Reading side-chain substitutions in a minibinder against CinA

A phenylalanine on a loop, flanked by a glutamate and a lysine, was the most distinctive residue of this site on the bacterial damage-inducible protein CinA. Much of the remaining site was helical, with small nonpolar side chains set among acidic ones. All the structures and outcomes described here were computed, and none was measured in an experiment.

Target sequence: MTASADVLQSARLKGLRLATAESCTGGMISAALTAVAGSSDVFDRGFVTYSNAAKADMLGVLPETLAEYGAVSEPVAREMAEGALAHSLANLAVSVTGIAGPGGSEFKPEGRVCFGLARRGAATRVETVEFGAIGRDAVRQATVNHALRLLGAALR

Starting binder, 94 residues: GRAEDILLAARAFYRFAFDNRKNEKAVRALGRLLIGKKAADKFAAMFFSDDPDQDSYRKQYKFLKKAFKENKGFNLKKSKALIEAAAEKQRRLQ

Folding the sequences together gives this model.
Amino acid sequence: MTASADVLQSARLKGLRLATAESCTGGMISAALTAVAGSSDVFDRGFVTYSNAAKADMLGVLPETLAEYGAVSEPVAREMAEGALAHSLANLAVSVTGIAGPGGSEFKPEGRVCFGLARRGAATRVETVEFGAIGRDAVRQATVNHALRLLGAALR
Amino acid sequence: GRAEDILLAARAFYRFAFDNRKNEKAVRALGRLLIGKKAADKFAAMFFSDDPDQDSYRKQYKFLKKAFKENKGFNLKKSKALIEAAAEKQRRLQ
Repeated sequence: MTASADVLQSARLKGLRLATAESCTGGMISAALTAVAGSSDVFDRGFVTYSNAAKADMLGVLPETLAEYGAVSEPVAREMAEGALAHSLANLAVSVTGIAGPGGSEFKPEGRVCFGLARRGAATRVETVEFGAIGRDAVRQATVNHALRLLGAALR
Repeated sequence: GRAEDILLAARAFYRFAFDNRKNEKAVRALGRLLIGKKAADKFAAMFFSDDPDQDSYRKQYKFLKKAFKENKGFNLKKSKALIEAAAEKQRRLQ
């Protein structure tokens, strides 16, 4: 059973619904979840917020949070995950915002990805993973894998 | 202190600019009152560009904080009053 199938089965058994808030992965987390037959039972929606304006408009990320910390930051990842809950029917949401490359930004290195994990009724968790300069496709895929691990851990 | 006041003013003006991003004239007009014409016009050029850089907001805000800091006439009470008056005007137009 794949990581996506495990996540979906765990959510189904707990009666939980899922949402995703993606930036650097461009929808790949949602795609991984929806590739599993029957995912509509538990997967509510995904948000692809590739620009700062989209994060603010679609997820309610505060423009001053984006301005103060930048898009690739734990405060923004937190607001993205919480926004995904607020704008969906989900009980659990994962967010990702990072630098897949090639190259880093003026302020952040290539391969840095910030994650948020929001659950209704619980404090939102955030973390930063440094995947390094392993290439754009590898960073994006590693981000998907880690997001699925965060969801799986939260569902135990 | 003055550093904290600058942060408060810059944050409030940035929020105004974002909330009113479809009204460039209003953003420029308020900016000119707060930080002077030269700095306000430069901020507006950054803010209203189609820069896809994910750090564009951070760069805009960093510039804005510097502009408030370099404005010898900066006064938090006056700045807050100007921002609130402009915000109220925009709310009436919506």

The binder faced the target mainly with its first and fourth helices. The first lay against target Pro63, Glu64 and Glu68, while the fourth reached from target Asn52 to that loop phenylalanine, Phe107. Each mutant was made from the best design so far, the current lead, and compared with it.

1. With binder Asp53 changed to Asn, binding was expected to be far weaker than the starting design's. The aspartate sat in a loop and only grazed target Asn52, yet the mutant could not be placed reliably on the target. Asparagine keeps nearly the same shape without the negative charge, so the charge may have mattered, perhaps for the conformation of the loop. The direct contact was too slight to explain such a loss.

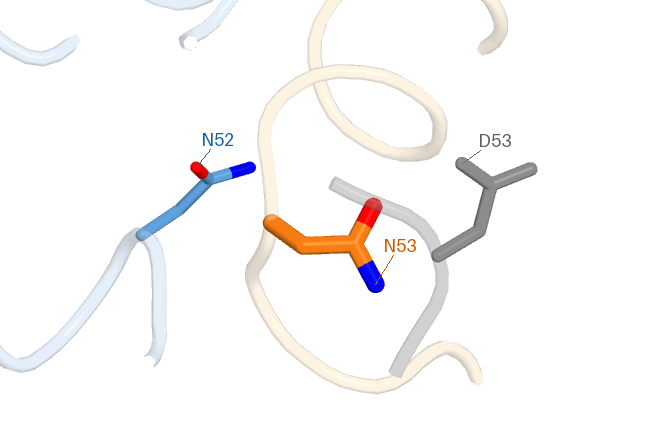
Binder Asp53 to Asn, overlaid on the earlier pose near target Asn52, with the old side chain gray, the new one orange and the target blue. Only one of the repeated predictions is pictured each time, with dashes for its possible hydrogen bonds; the text goes by what most predictions agree on, which may be fewer bonds.

2. All told, the Asp53 to Gln mutant was predicted to bind far more weakly than the current lead. Glutamine offered a longer neutral amide at the same loop position, and again no dependable binding arrangement emerged. Both replacements removed the carboxylate, which suggested that Asp53 had an indirect role that an amide of either length could not fill.

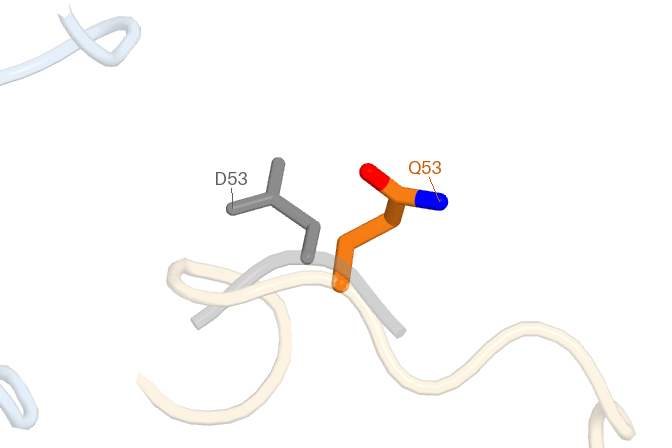
Binder Asp53 to Gln, overlaid on the earlier pose, with no target residue near enough to be drawn.

3. The computed binding call for Arg15 to Tyr was a large loss. From the binder's first helix, the arginine had rested against target Pro63 and formed a salt bridge with target Glu64. Tyrosine could in principle cover a proline, but it has no positive charge to offer a glutamate. Losing that pairing was a plausible cause, although the mutant's position was too uncertain to show any new contacts.

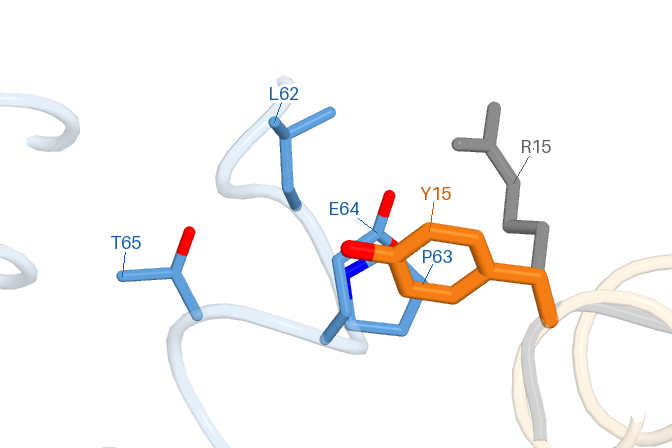
Binder Arg15 to Tyr, overlaid on the earlier pose beside target Leu62, Pro63, Glu64 and Thr65.

4. Arg15 to Ala together with Gln54 to Asp sent predicted binding far below the current lead's, and the complex had no well-defined arrangement. Alanine could not supply the salt bridge to target Glu64. Binder Gln54, in the loop, had hydrogen-bonded to target Asn52 through its backbone, which aspartate need not prevent, but the new residue brought negative charge toward an acidic site. The result fitted a need for Arg15, though either substitution could have contributed.

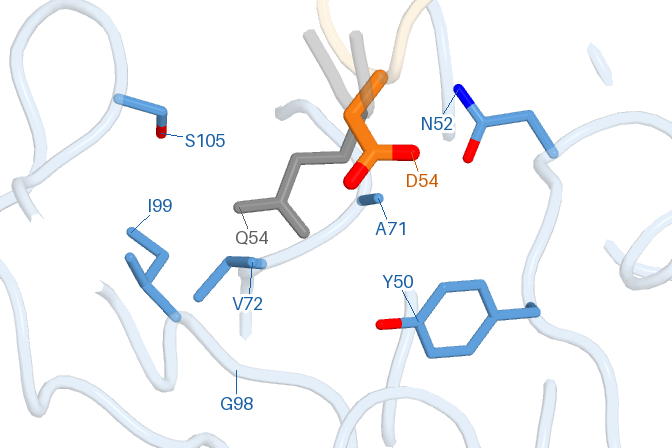
Binder Gln54 to Asp among target residues including Asn52, Val72, Gly98 and Ser105.

5. The modelled affinity of the Tyr14 to Asp mutant was lower than the current lead's. The tyrosine, on the binder's first helix, had covered target Pro63 and Ala67, whereas the aspartate mutant gave no trustworthy placement. A short, charged side chain is costly to bury against nonpolar residues, and nearby target Glu64 may also have repelled it. The starting design remained the lead.

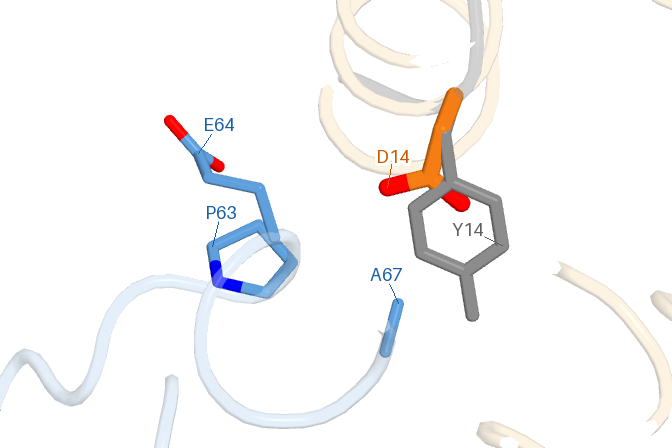
Binder Tyr14 to Asp, overlaid on the earlier pose next to target Pro63, Glu64 and Ala67.

6. For the Leu7 to Arg mutant, binding was expected to be far stronger than the current lead's. The leucine, early in the binder's first helix, had made no lasting contact with the target. Arginine lay against target Glu68 and formed a salt bridge with it. Its length and charge probably let an idle position engage a glutamate that binder Arg11 already paired with. Arg7 was carried forward.

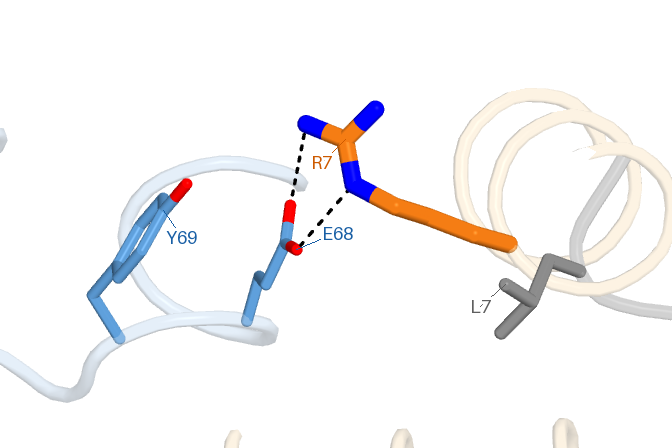
Binder Leu7 to Arg with target Glu68 and Tyr69.

7. Overall, the Tyr57 to Thr mutant was predicted to bind more weakly than the new lead. From the binder's fourth helix, tyrosine had spanned target Asn52, Leu66 and Ala67, but threonine reached only Ala67. The salt bridge from binder Arg21 to target Asp57 disappeared, as did the backbone hydrogen bond from binder Gln54. Binder Arg58 gained contact with target Gly70 and a hydrogen bond to the backbone of target Glu68, but these apparently did not make up for the shorter side chain.

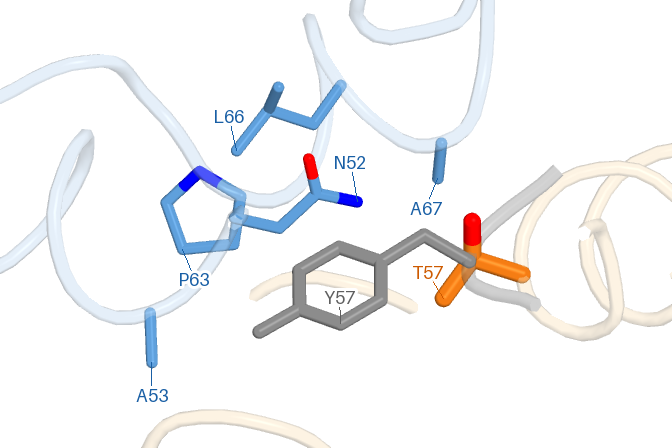
Binder Tyr57 to Thr with target Asn52, Ala53, Pro63, Leu66 and Ala67.

8. The computed binding call for Arg58 to Gln was a gain. The arginine, on the binder's fourth helix, had leaned on target Tyr69 and Phe107 while holding its positive charge close to target Lys108. Glutamine kept the contacts with those rings and also touched target Gly70. Relief of charge repulsion, with no sacrifice of packing, was the likely explanation. Gln58 joined Arg7 in the lead.

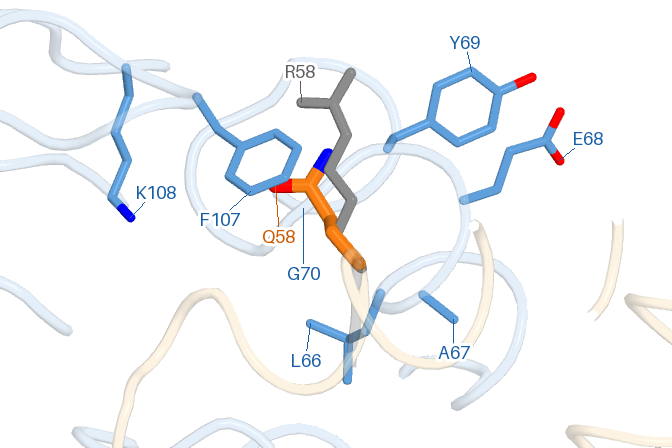
Binder Arg58 to Gln among target residues including Tyr69, Gly70, Phe107 and Lys108.

9. Tyr57 to Met on the binder left predicted binding about level with the current lead's. Methionine retained contact with target Asn52, Leu66 and Ala67 and extended to Pro63. Binder Gln54 lost its backbone hydrogen bond but met target Ser105, and binder Asp55 settled against target Glu106. Set beside threonine, this suggested that reach mattered more here than an aromatic ring or a hydroxyl. The lead kept Tyr57.

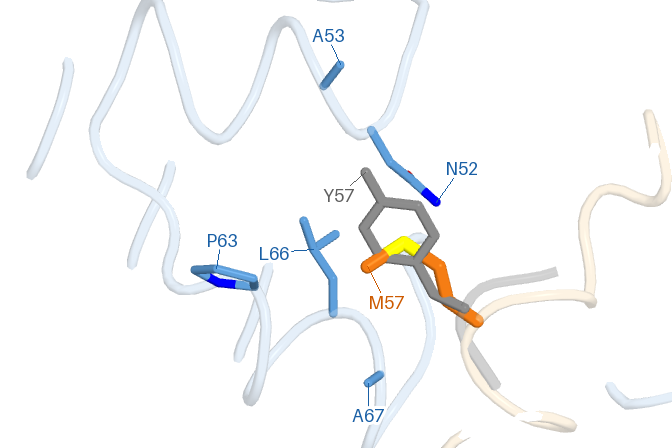
Binder Tyr57 to Met with target Asn52, Ala53, Pro63, Leu66 and Ala67.

10. The predicted affinity of the Tyr14 to Gln mutant was much lower than the current lead's. Where the ring had covered target Pro63 and Ala67, glutamine merely brushed Ala67. Along the same helix, binder Arg7 lost its packing and salt bridge with target Glu68, and binder Arg15 no longer lay against target Glu64. New hydrogen bonds from binder Gln54, Asp55 and Ser56 did not compensate. With both polar replacements faring poorly, the tyrosine ring appeared to help seat the first helix.

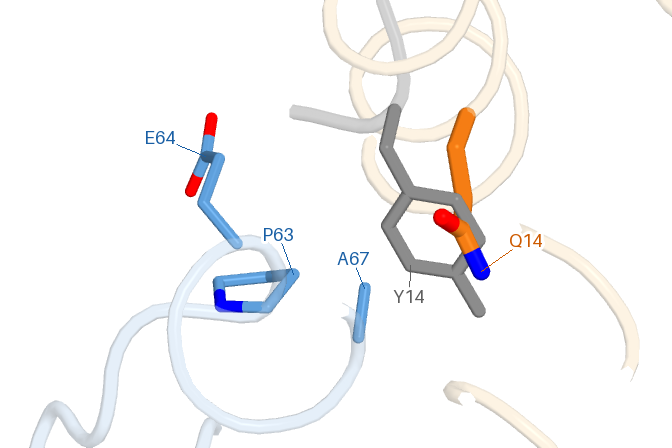
Binder Tyr14 to Gln with target Pro63, Glu64 and Ala67.

11. For the mutant combining Arg21 to Lys with Tyr57 to Ile, binding was expected to be weaker than the current lead's. Binder Arg21 had reached from a loop to form a salt bridge with target Asp57, but lysine found no stable partner despite its matching charge. Isoleucine, branched near the backbone like threonine, held target Ala67 and let go of Asn52 and Leu66. The first helix gained hydrogen bonds to target Thr65 and Tyr69 but lost contact with target Ala56. Poor reach at binder position 57 was again plausible, though the two substitutions were not separated.

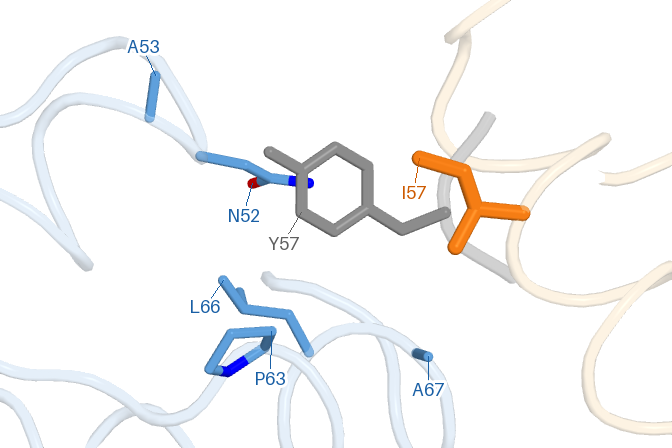
Binder Tyr57 to Ile with target Asn52, Ala53, Pro63, Leu66 and Ala67.

12. All told, the mutant with Phe18 to Trp and Tyr61 to Gly was predicted to bind more strongly than the current lead. On the binder's first helix, tryptophan kept phenylalanine's contacts with target Ala56 and Pro63 and spread onto Ala53. On the fourth, glycine gave up tyrosine's packing against target Ala67 and Glu68, leaving only a faint touch on Ala67. Binder Arg11 gained a hydrogen bond to the backbone of target Glu64, while binder Arg15 and Tyr57 came away from target Pro63 and Ala67, respectively. The larger ring may have covered the nonpolar patch better, or removing Tyr61 may have let the binder settle differently. Neither substitution was tested alone, and both were carried forward.

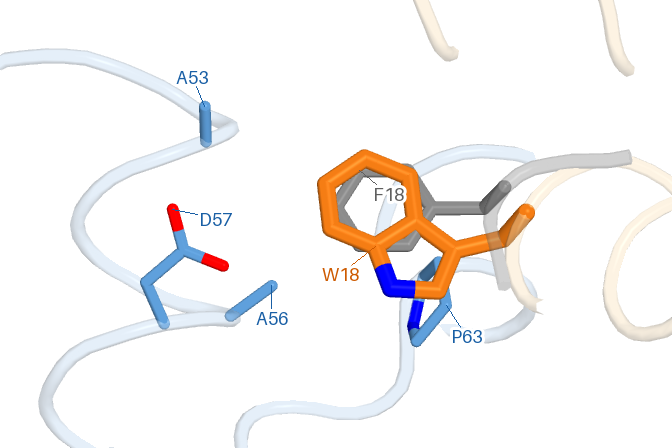
Binder Phe18 to Trp with target Ala53, Ala56, Asp57 and Pro63.

13. The computed binding call for Arg11 to His plus Asp55 to Leu was a large loss. Binder Arg11, on the first helix, had lain along target Glu64, hydrogen-bonded to its backbone and to target Thr65, and formed a salt bridge with target Glu68. Binder Asp55, on the fourth, had hydrogen-bonded to target Ser105 and the Glu106 backbone while touching Phe107. The mutant could not be positioned with any certainty. Histidine is shorter than arginine and mostly neutral, and a leucine side chain cannot hydrogen-bond, so either substitution could have broken an important polar network.

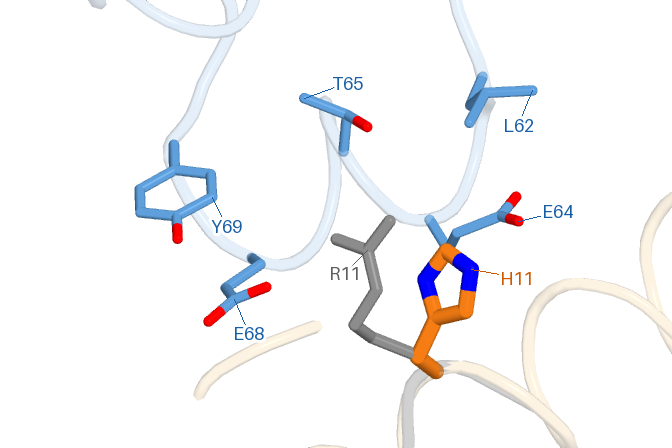
Binder Arg11 to His, overlaid on the earlier pose near target Leu62, Glu64, Thr65, Glu68 and Tyr69.

14. Lys59 to Arg on the binder left modelled binding essentially flat against the current lead. From the fourth helix, either side chain formed a salt bridge with target Glu106 and rested on target Phe107. Elsewhere, binder Asp55 gained packing against target Glu106, and binder Trp18 lost touch with target Ala53. A long, positively charged side chain of either kind seemed sufficient, and Lys59 stayed.

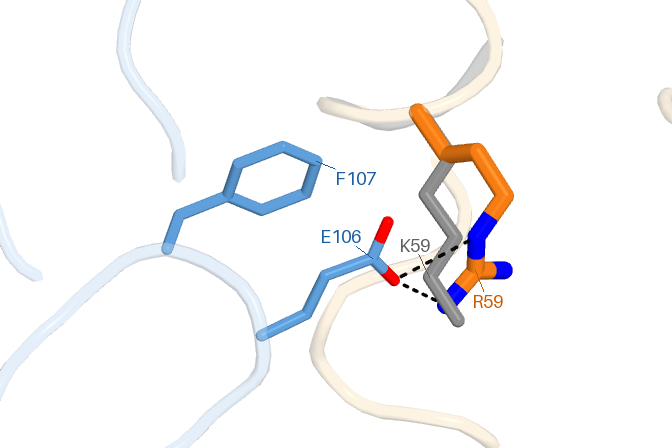
Binder Lys59 to Arg with target Glu106 and Phe107.

15. Compared with the current lead, the Ser56 to Lys mutant had lower predicted affinity. The serine, near the start of the binder's fourth helix, had only skimmed target Asn52. Lysine made no persistent target contact, and binder Trp18 slipped off target Ala56. These small changes did not clearly explain the loss, although a bulky positive residue may have suited the beginning of a helix less well than serine.

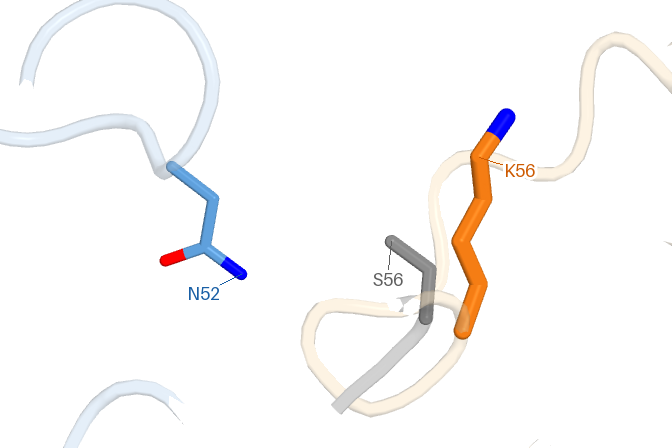
Binder Ser56 to Lys with target Asn52.

16. For the Tyr57 to Trp mutant, binding was expected to be on par with the current lead's. Tryptophan preserved the contacts with target Asn52 and Leu66 and added Ala53 and Pro63. Binder Arg15 returned to target Pro63, but the hydrogen bonds from binder Arg11 to the target Glu64 backbone and from binder Gln54 to target Asn52 were lost. The latter bond had vanished with every replacement at position 57, tolerated or not, so contact with Asn52 and Leu66 seemed the better guide to the outcomes. Tyr57 was retained.

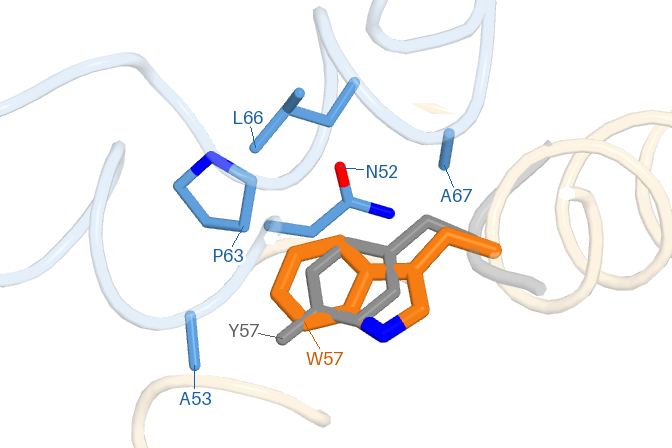
Binder Tyr57 to Trp with target Asn52, Ala53, Pro63, Leu66 and Ala67.

The best design overall was mutant 12, which carried Leu7 to Arg, Phe18 to Trp, Arg58 to Gln and Tyr61 to Gly. It was predicted to bind far more strongly than the starting design, and its interface was modelled with confidence.

Final sequence: GRAEDIRLAARAFYRFAWDNRKNEKAVRALGRLLIGKKAADKFAAMFFSDDPDQDSYQKQGKFLKKAFKENKGFNLKKSKALIEAAAEKQRRLQ

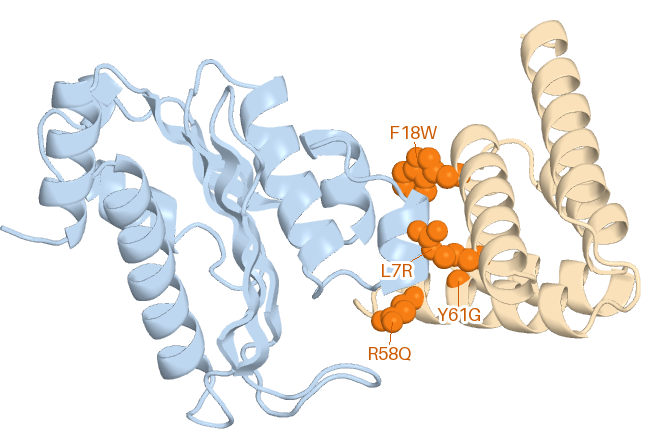
The whole final complex, with the target pale blue, the binder pale orange and the side chains that differ from the start as orange spheres.

On the binder's first helix, the predictions favored long positive side chains for the target's acidic residues and aromatic rings for its nonpolar patch. Arginines at binder positions 7, 11 and 15 engaged target Glu64 and Glu68, while binder Tyr14 and Trp18 covered target Pro63 and the nearby alanines. The support for Trp18 came only in combination with Gly61, and Arg11 was never replaced alone.

On the fourth helix, they favored a side chain at position 57 long enough to reach target Asn52 and Leu66, with tyrosine, methionine and tryptophan about equal. Binder Asp55, Gln58, Lys59 and Lys62 gathered around target Phe107. Aspartate at 55 supplied hydrogen bonds to that loop, neutral glutamine at 58 suited the neighborhood of target Lys108, and either lysine or arginine at 59 paired with target Glu106.

The predictions argued against small polar replacements for binder Tyr14, removal of Arg15, short branched residues at 57 and a positive charge beside target Lys108. They also disfavored amides in place of binder Asp53 and lysine in place of binder Ser56, even though those positions made hardly any contact with the target.